Nanobody mutations against Pcc1

The target is transcription factor Pcc1 from Methanomicrobiales: MSSETSDVHEAVFRFMPDEPRLIYAAVLPELEDIGRSSASLSLDEDGCLTLSITGEDVPALRAALNTYLRLVMIAEEMQEVILP

The starting nanobody, numbered sequentially like the target, is the first baseline: DVQLVESGGGLVNPGGSLRLSCAASGRTSSILVSGWFRQAPGKEREFVVAIFRSGFTVDAVSLEGRFTISRDNAKNTVYLQINSLRPEDTAVYYCASVVPDYYGYDDGDDIFDYWGQGTLVTVSS

Co-folded model of the target and the binder:
Amino acid sequence: MSSETSDVHEAVFRFMPDEPRLIYAAVLPELEDIGRSSASLSLDEDGCLTLSITGEDVPALRAALNTYLRLVMIAEEMQEVILP
Amino acid sequence: DVQLVESGGGLVNPGGSLRLSCAASGRTSSILVSGWFRQAPGKEREFVVAIFRSGFTVDAVSLEGRFTISRDNAKNTVYLQINSLRPEDTAVYYCASVVPDYYGYDDGDDIFDYWGQGTLVTVSS
């Protein structure tokens, strides 16, 4: 596996927002392969969201990370406004 | 590479309704989120409502559901329906969009990438 394995560039974000189902619903449909990267989002029973991103290289990973974290931030800002 | 043009602003009476339009051109298929912001004189720009490419919508709770976003994909246009207008809704309304960071160049300071020039809504007092 060693010399024939491509480098794998991964980022995993785990967070516990106040309204996890709202963030999940907003972001999950937008998880498409962006160029040379892929992403997944899961929500567990405790309300923990896990965003996992893999890219072919660091720029691909950064591009996907920048994209999806901004979507999460938009959804989170509305969650804060909605929850009095 | 996305251009946004707002239209539909004007003078309206309190209690009235108004629909704003935001026409997008350029690389519109890359748009992930479209949103509306507003800025009243002497105040900071504030979020109003957004729609994700999937159709999921989010809105500012403080606006009490008086603001509704919709989209016509065939025309590359999003709309803002404003109901039960009040004098405090007087502001310049801006359309904005989010696109993917295809190259990793974004420094992360601005959540929305493209902005229109704005359209003025004036509600008489």

Every structure and change in binding here comes from prediction, not measurement.

The binder's F56, in CDR2, packs against target L22, A25 and A26, while its V98, in CDR3, grazes target R70, L71 and I74. What does F56L/V98R do to predicted binding? It impairs it. No reliable pose emerges, so any explanation is tentative: leucine may cover less surface, or arginine may be repelled by target R70.

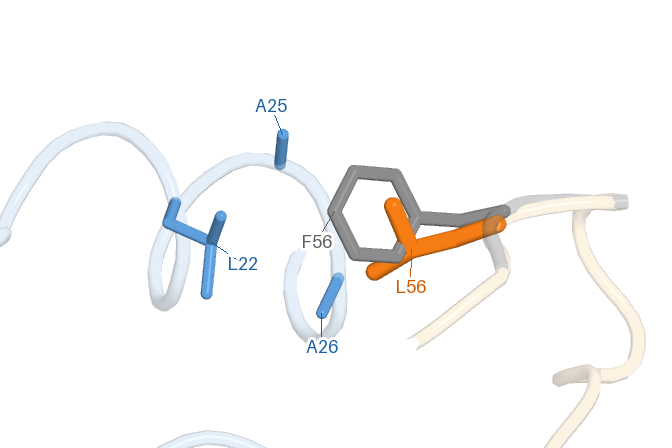
F56L, overlaid on the baseline pose near target L22, A25 and A26, with the old side chain gray, the new one orange and target residues blue. Throughout, dashed lines are the polar contacts of just the one model drawn; the text follows the consensus of the predictions, so the two can differ.

Binder F52 rests on target A26, E30, L71 and I74, binder R53 forms salt bridges with target E30 and E32, and binder D106 forms one with target R70. Is F52L/R53N/D106H predicted to bind more strongly than the baseline, or more weakly? More weakly. L52 misses target L71 and I74, and hydrogen bonds replace the salt bridges, probably a poor trade.

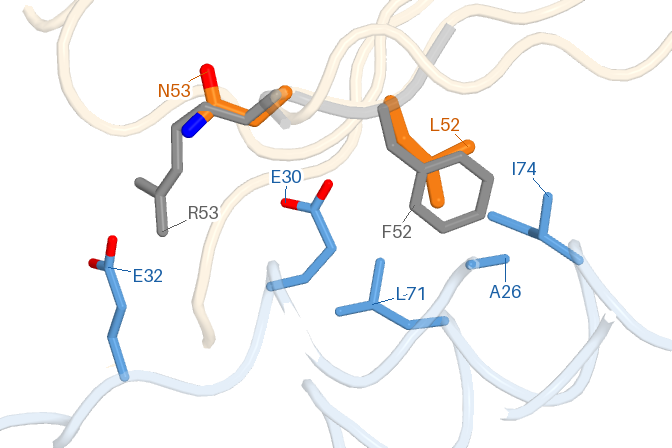
F52L and R53N beside target A26, E30, E32, L71 and I74.

Binder V58, in CDR2, touches target M78, and binder V98 makes only glancing contacts. Does V58L/V98M reduce predicted affinity? No, it raises it, and this mutant becomes the baseline. L58 adds target L22 and A75, while M98 settles against target T67, R70 and L71. Longer hydrophobic side chains seem to fill space that the valines leave empty.

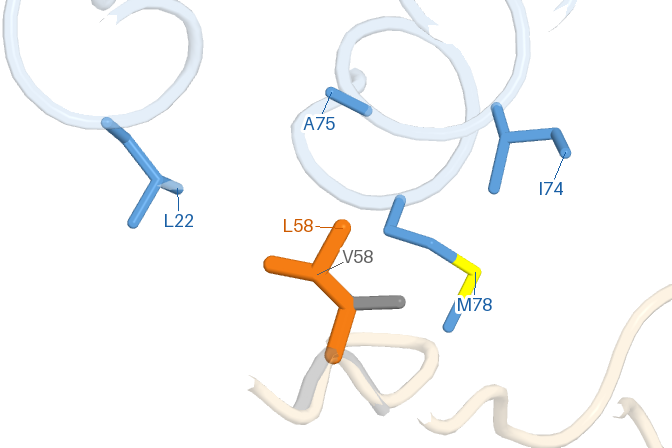
V58L beside target L22, I74, A75 and M78.

Binder L32, in CDR1, leans on target L71, and binder F52 covers target A26, L71 and I74. Would L32R/F52H be expected to hurt binding? Yes, severely. No dependable pose is found, but both mutations put polar groups against a hydrophobic patch, where shedding their water would be costly.

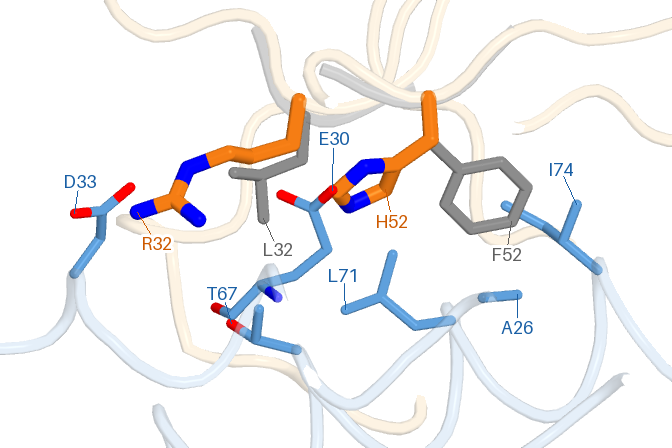
L32R and F52H, overlaid on the baseline pose near target A26, L71 and I74.

Binder S54, in CDR2, touches target P29 and makes two hydrogen bonds with target E30. Binder L58 contacts target L22, A75 and M78. Is S54T/L58I a predicted gain or loss? Seemingly a loss. T54 drops both hydrogen bonds, although binder R53 gains one, and I58 misses target L22. Branching near the backbone may fit poorly at either site.

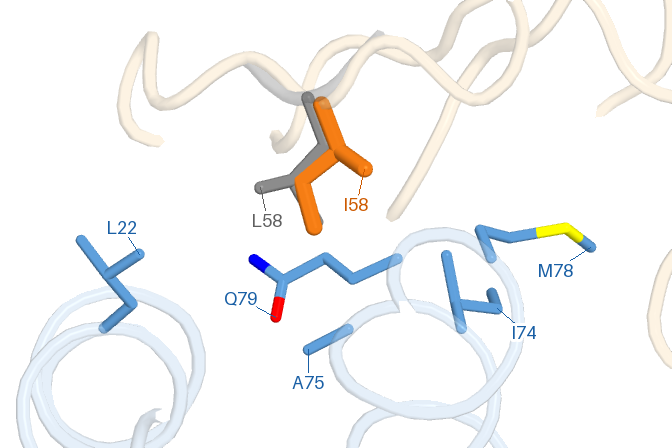
L58I beside target L22, A75 and M78.

Binder S54 hydrogen-bonds to target E30. In CDR3, Y103 skims target P59 and A63, and G108 has no lasting contact. How does S54G/Y103D/G108M affect predicted binding? Hardly at all, so the baseline stays. G54 keeps only the backbone bond, D103 remains peripheral, and M108 brushes target N66 and R70. Small gains elsewhere, such as binder F37 meeting target M78, may offset the losses.

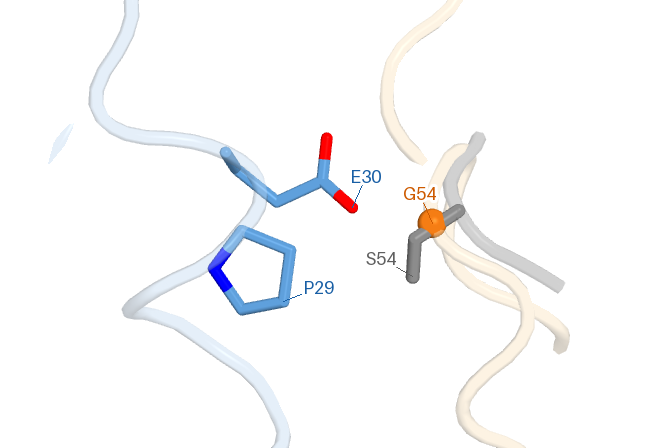
S54G beside target P29 and E30.

Binder F56 lies across target L22, A25 and A26. Does F56H make a stronger or a weaker predicted binder? A weaker one. H56 only grazes target A26, binder L58 loses target L22, and binder R53 loses its salt bridge to target E30. This nonpolar patch apparently prefers phenylalanine to a smaller, more polar ring.

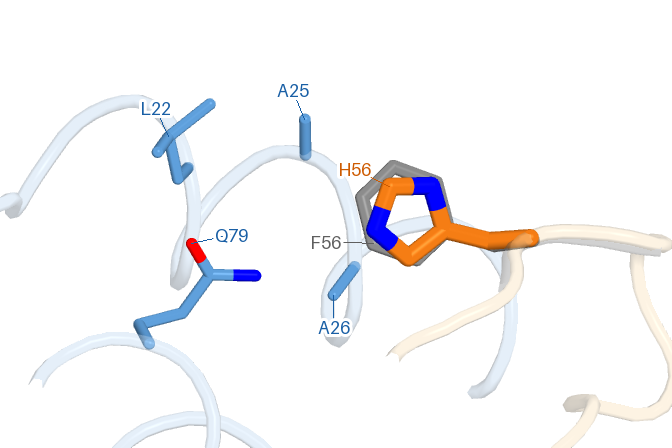
F56H beside target L22, A25 and A26.

Binder P100, in CDR3, has only slight contact with target T67 and R70. Does P100R lower the computed affinity? No, it raises it, and the mutation joins the baseline. R100 packs against target I34 and T67 and hydrogen-bonds to target Y68. Arginine's long stem and polar tip likely reach partners that proline cannot.

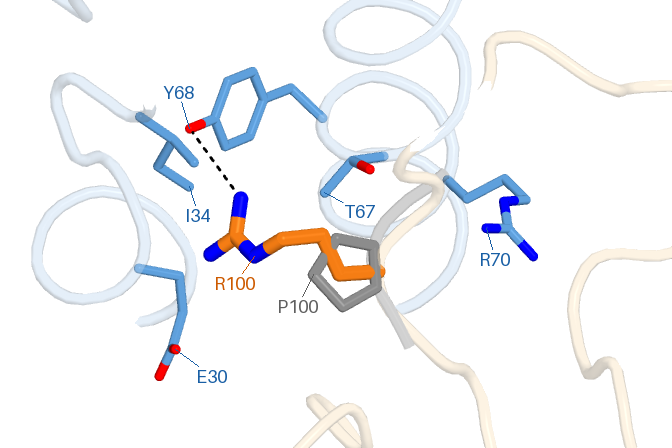
P100R beside target E30, I34, T67, Y68 and R70.

Binder S54 engages target P29 and E30, and binder F56 covers target L22, A25 and A26. Is S54G/F56H expected to harm binding? Yes, greatly. The nanobody adopts a different pose, with G54 barely reaching target E76 and H56 meeting target F15, P17, D18 and E76. Weakening two neighboring CDR2 contacts may leave too little to hold the original arrangement.

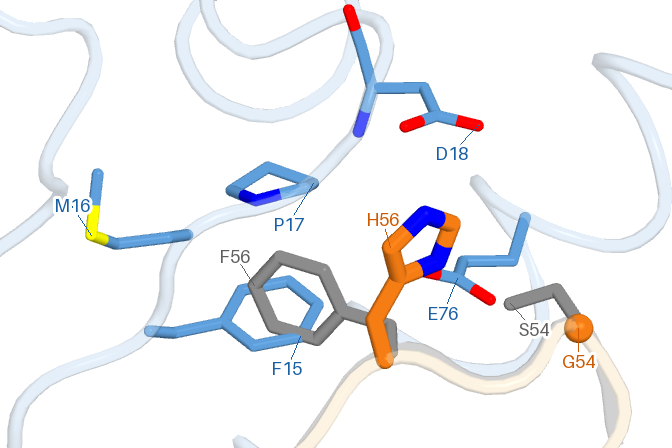
S54G and F56H near target F15, P17, D18 and E76, with the baseline overlaid on the mutant's pose.

Binder I111, in CDR3, packs against target M73 and I74 and makes a backbone hydrogen bond with target R70. Would you call I111L a predicted gain or a loss? Seemingly neither, so it is not kept. L111 preserves the packing, as suits a similar side chain. It loses the hydrogen bond, while binder R100 gains a salt bridge with target E32.

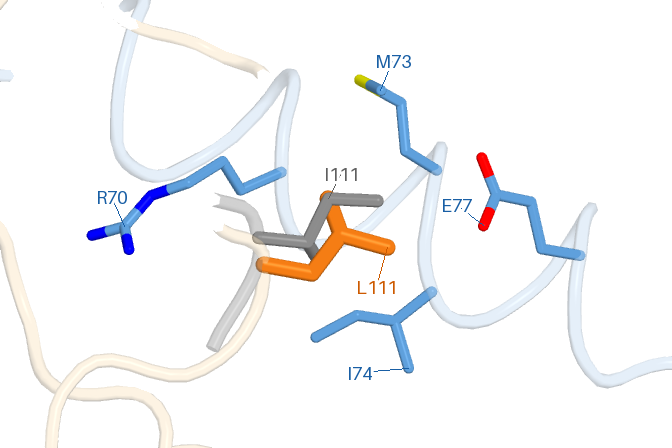
I111L beside target R70, M73 and I74.

Binder D106 touches target N66, binder G108 has no stable partner, and binder I111 meets target R70, M73 and I74. What happens to predicted binding with D106S/G108M/I111L? It improves, and all three enter the baseline. S106 hydrogen-bonds to target R70, M108 lies on target N66, L69 and R70, and L111 contacts target R70, M73 and I74. Binder G104 and D110 add backbone hydrogen bonds, suggesting a better-seated loop. Since I111L alone is neutral, the gain probably needs at least one of the others.

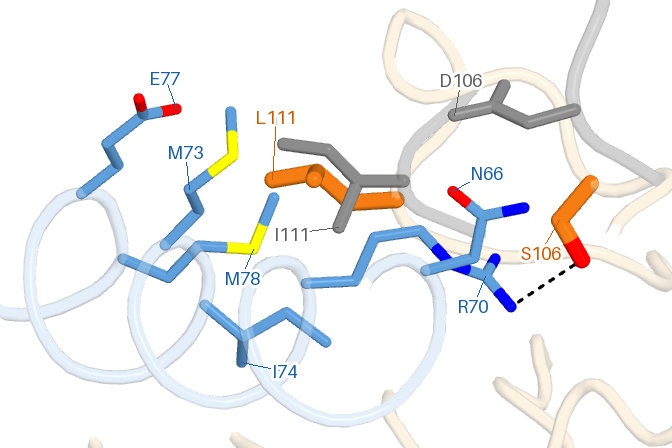
D106S and I111L beside target N66, R70, M73 and I74.

Binder R53 pairs with target E30 and E32, binder G104 bonds through its backbone to target N66, and binder D113 pairs with target R70. Is R53A/G104Q/D113E stronger or weaker than the baseline in prediction? Far weaker. E113 keeps its salt bridge, but A53 retains only a backbone bond, and Q104 and binder S106 lose their contacts. The missing charge and a disturbed CDR3 could both contribute.

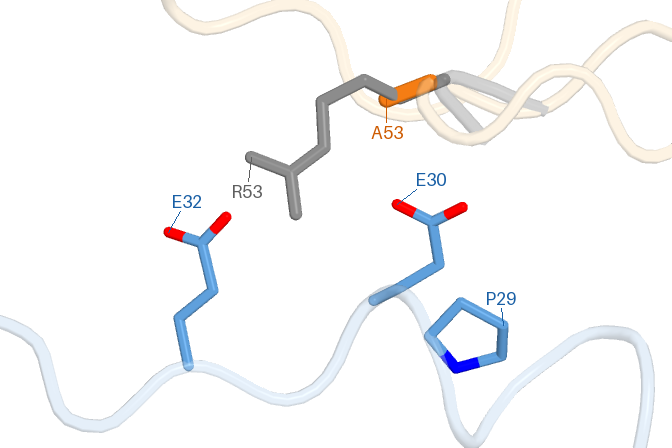
R53A beside target P29, E30 and E32.

Binder D59, in CDR2, just brushes target E80. Does D59H reduce predicted affinity? No, it leaves it about the same, and the baseline stands. H59 merely grazes target M78, so this position seems too peripheral to matter much.

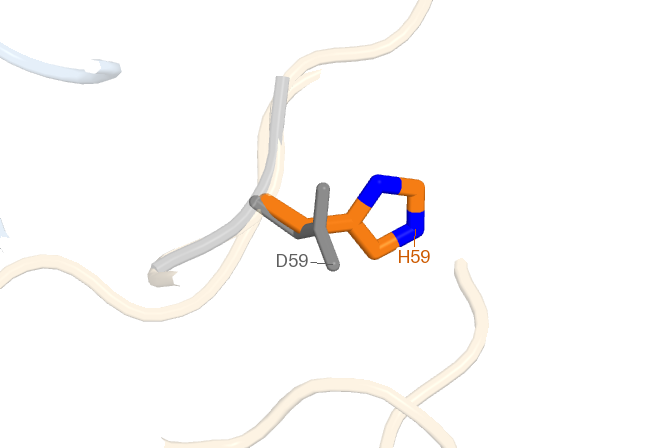
D59H, with no target residue near enough to draw.

Binder F52 spans target A26, E30, L71 and I74, and binder D113 forms a salt bridge with target R70. Is F52V/D113Y likely to hurt modelled binding? Yes, badly. V52 reaches only target E30, and Y113 finds no steady partner. Losing a large hydrophobic contact together with a charge pair plausibly explains the drop.

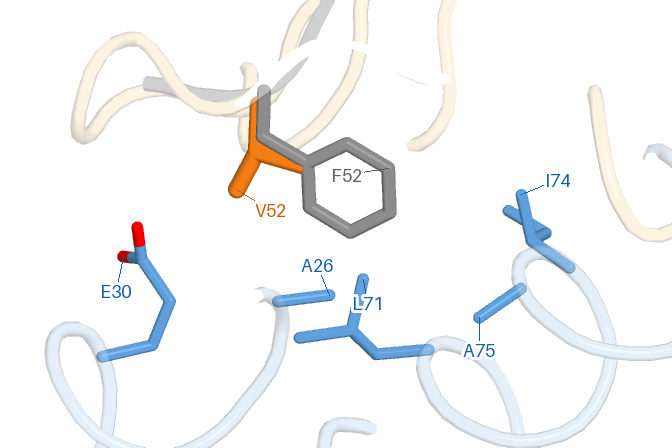
F52V beside target A26, E30, L71 and I74.

Binder M98 packs against target T67, R70, L71 and I74, binder M108 against target N66, L69 and R70, and binder L111 against target R70, M73 and I74. Is M98F/M108T/L111V a predicted gain or loss? Seemingly a large loss. F98 keeps the same partners, but T108 disengages and V111 touches only target I74 and E77. The shorter side chains may lack reach, while the rigid ring may displace its neighbors, as binder L32, V99 and R100 each lose a contact.

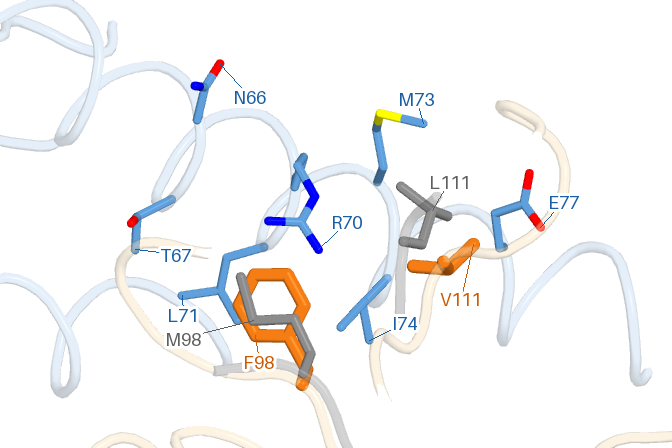
M98F and L111V beside target T67, R70, L71, M73, I74 and E77.

Binder L58 now touches target I74 and Q79, binder S106 hydrogen-bonds to target R70, and binder M108 covers target N66, L69 and R70. What does L58I/S106D/M108L do to computed binding? It impairs it. D106 has only a backbone bond with target N66, and L108 misses that residue, which may loosen CDR3. I58 meets target L22, A75 and M78, contacts that do not explain the decline.

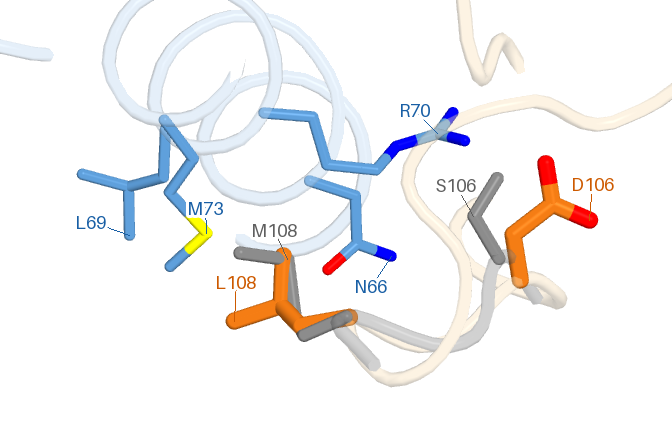
S106D and M108L beside target N66, L69 and R70.

Binder D101, in CDR3, hydrogen-bonds to target N66 and, through the backbone, to target T67. Should D101R bind more strongly or more weakly? More weakly, by prediction. R101 packs against target A63 and N66 but loses the N66 bond and sits close to target R70. Repulsion between the arginines may be why binder G104 and S106 also lose hydrogen bonds.

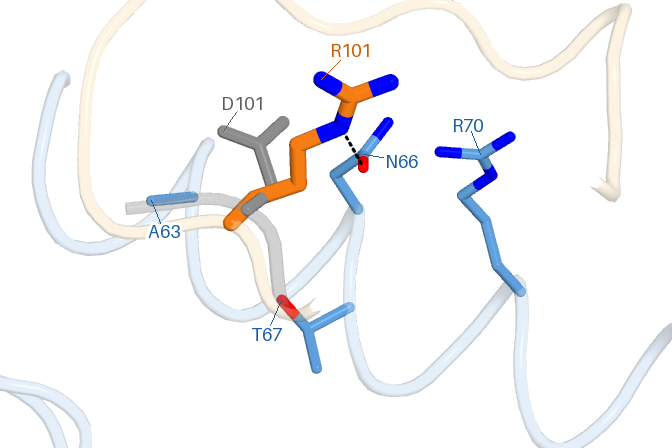
D101R beside target A63, N66, T67 and R70.

Binder M98, S106 and L111 all contact target R70, with M98 also reaching target T67, L71 and I74. Does M98V/S106D/L111I lower predicted affinity? Yes, sharply. V98 touches only target I74, D106 disengages, and binder G104 and D110 lose their backbone bonds. I111 keeps its packing, so the other two reversions are the likelier causes.

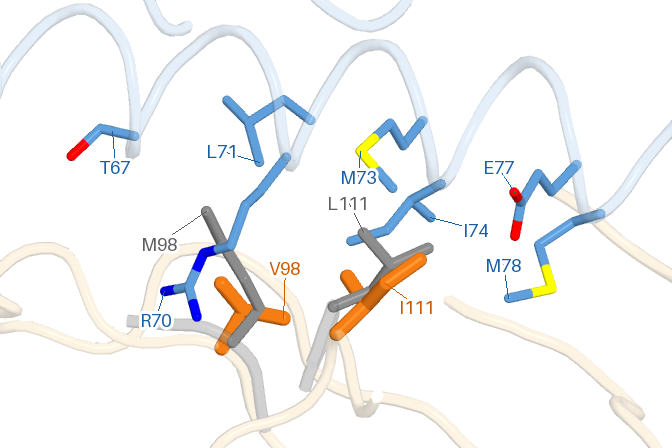
M98V and L111I beside target T67, R70, L71, M73 and I74.

Binder S54 hydrogen-bonds twice to target E30, while binder Y103 skims target R62 and A63. Is S54D/Y103R expected to help or harm binding? Seemingly it harms. D54 keeps the backbone bond but places a negative charge beside target E30. Since R103 stays peripheral, that repulsion is the more plausible cause.

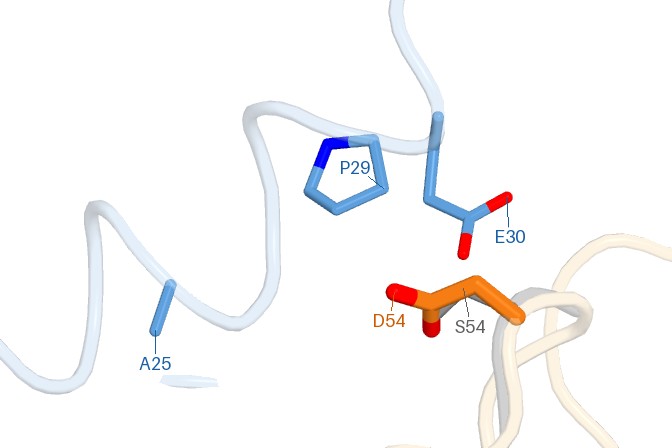
S54D beside target A25, P29 and E30.

The best design carries V58L/V98M/P100R/D106S/G108M/I111L and is predicted to bind far better than the starting nanobody: DVQLVESGGGLVNPGGSLRLSCAASGRTSSILVSGWFRQAPGKEREFVVAIFRSGFTLDAVSLEGRFTISRDNAKNTVYLQINSLRPEDTAVYYCASMVRDYYGYSDMDDLFDYWGQGTLVTVSS

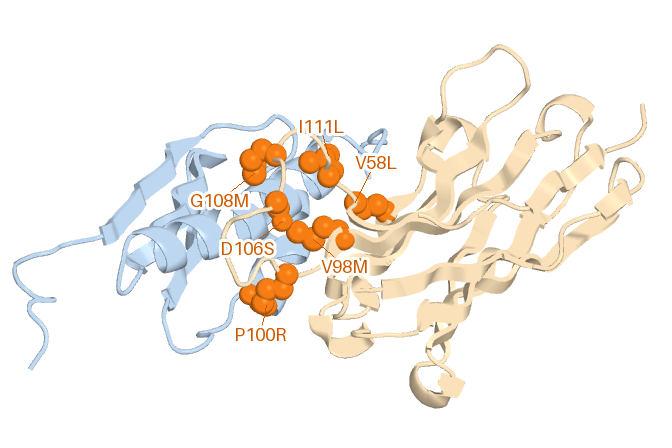
The final complex, with the target pale blue, the binder pale orange and the changed side chains as orange spheres.

The predictions favor generous hydrophobic coverage of the target's helices: phenylalanine at binder 52 over target A26, L71 and I74, phenylalanine at binder 56 over target L22, A25 and A26, and leucine at binder 32 and 58. In CDR3, they favor methionine at 98 and 108, flanking target R70, and leucine or isoleucine at 111 against target M73 and I74.

Around that core, they favor matched polar groups. Binder R53 and R100 face the acidic target E30 and E32, with binder S54 hydrogen-bonding to E30. Binder D101, G104, S106 and D113 engage target N66, T67 and R70. Binder 59, and perhaps 103, seem tolerant.

They disfavor smaller or more polar replacements in the core, negative charge beside target E30, and positive charge beside target R70. Many of these preferences come from combined mutations, so the best-isolated evidence is for F56, R100 and D101 on the binder.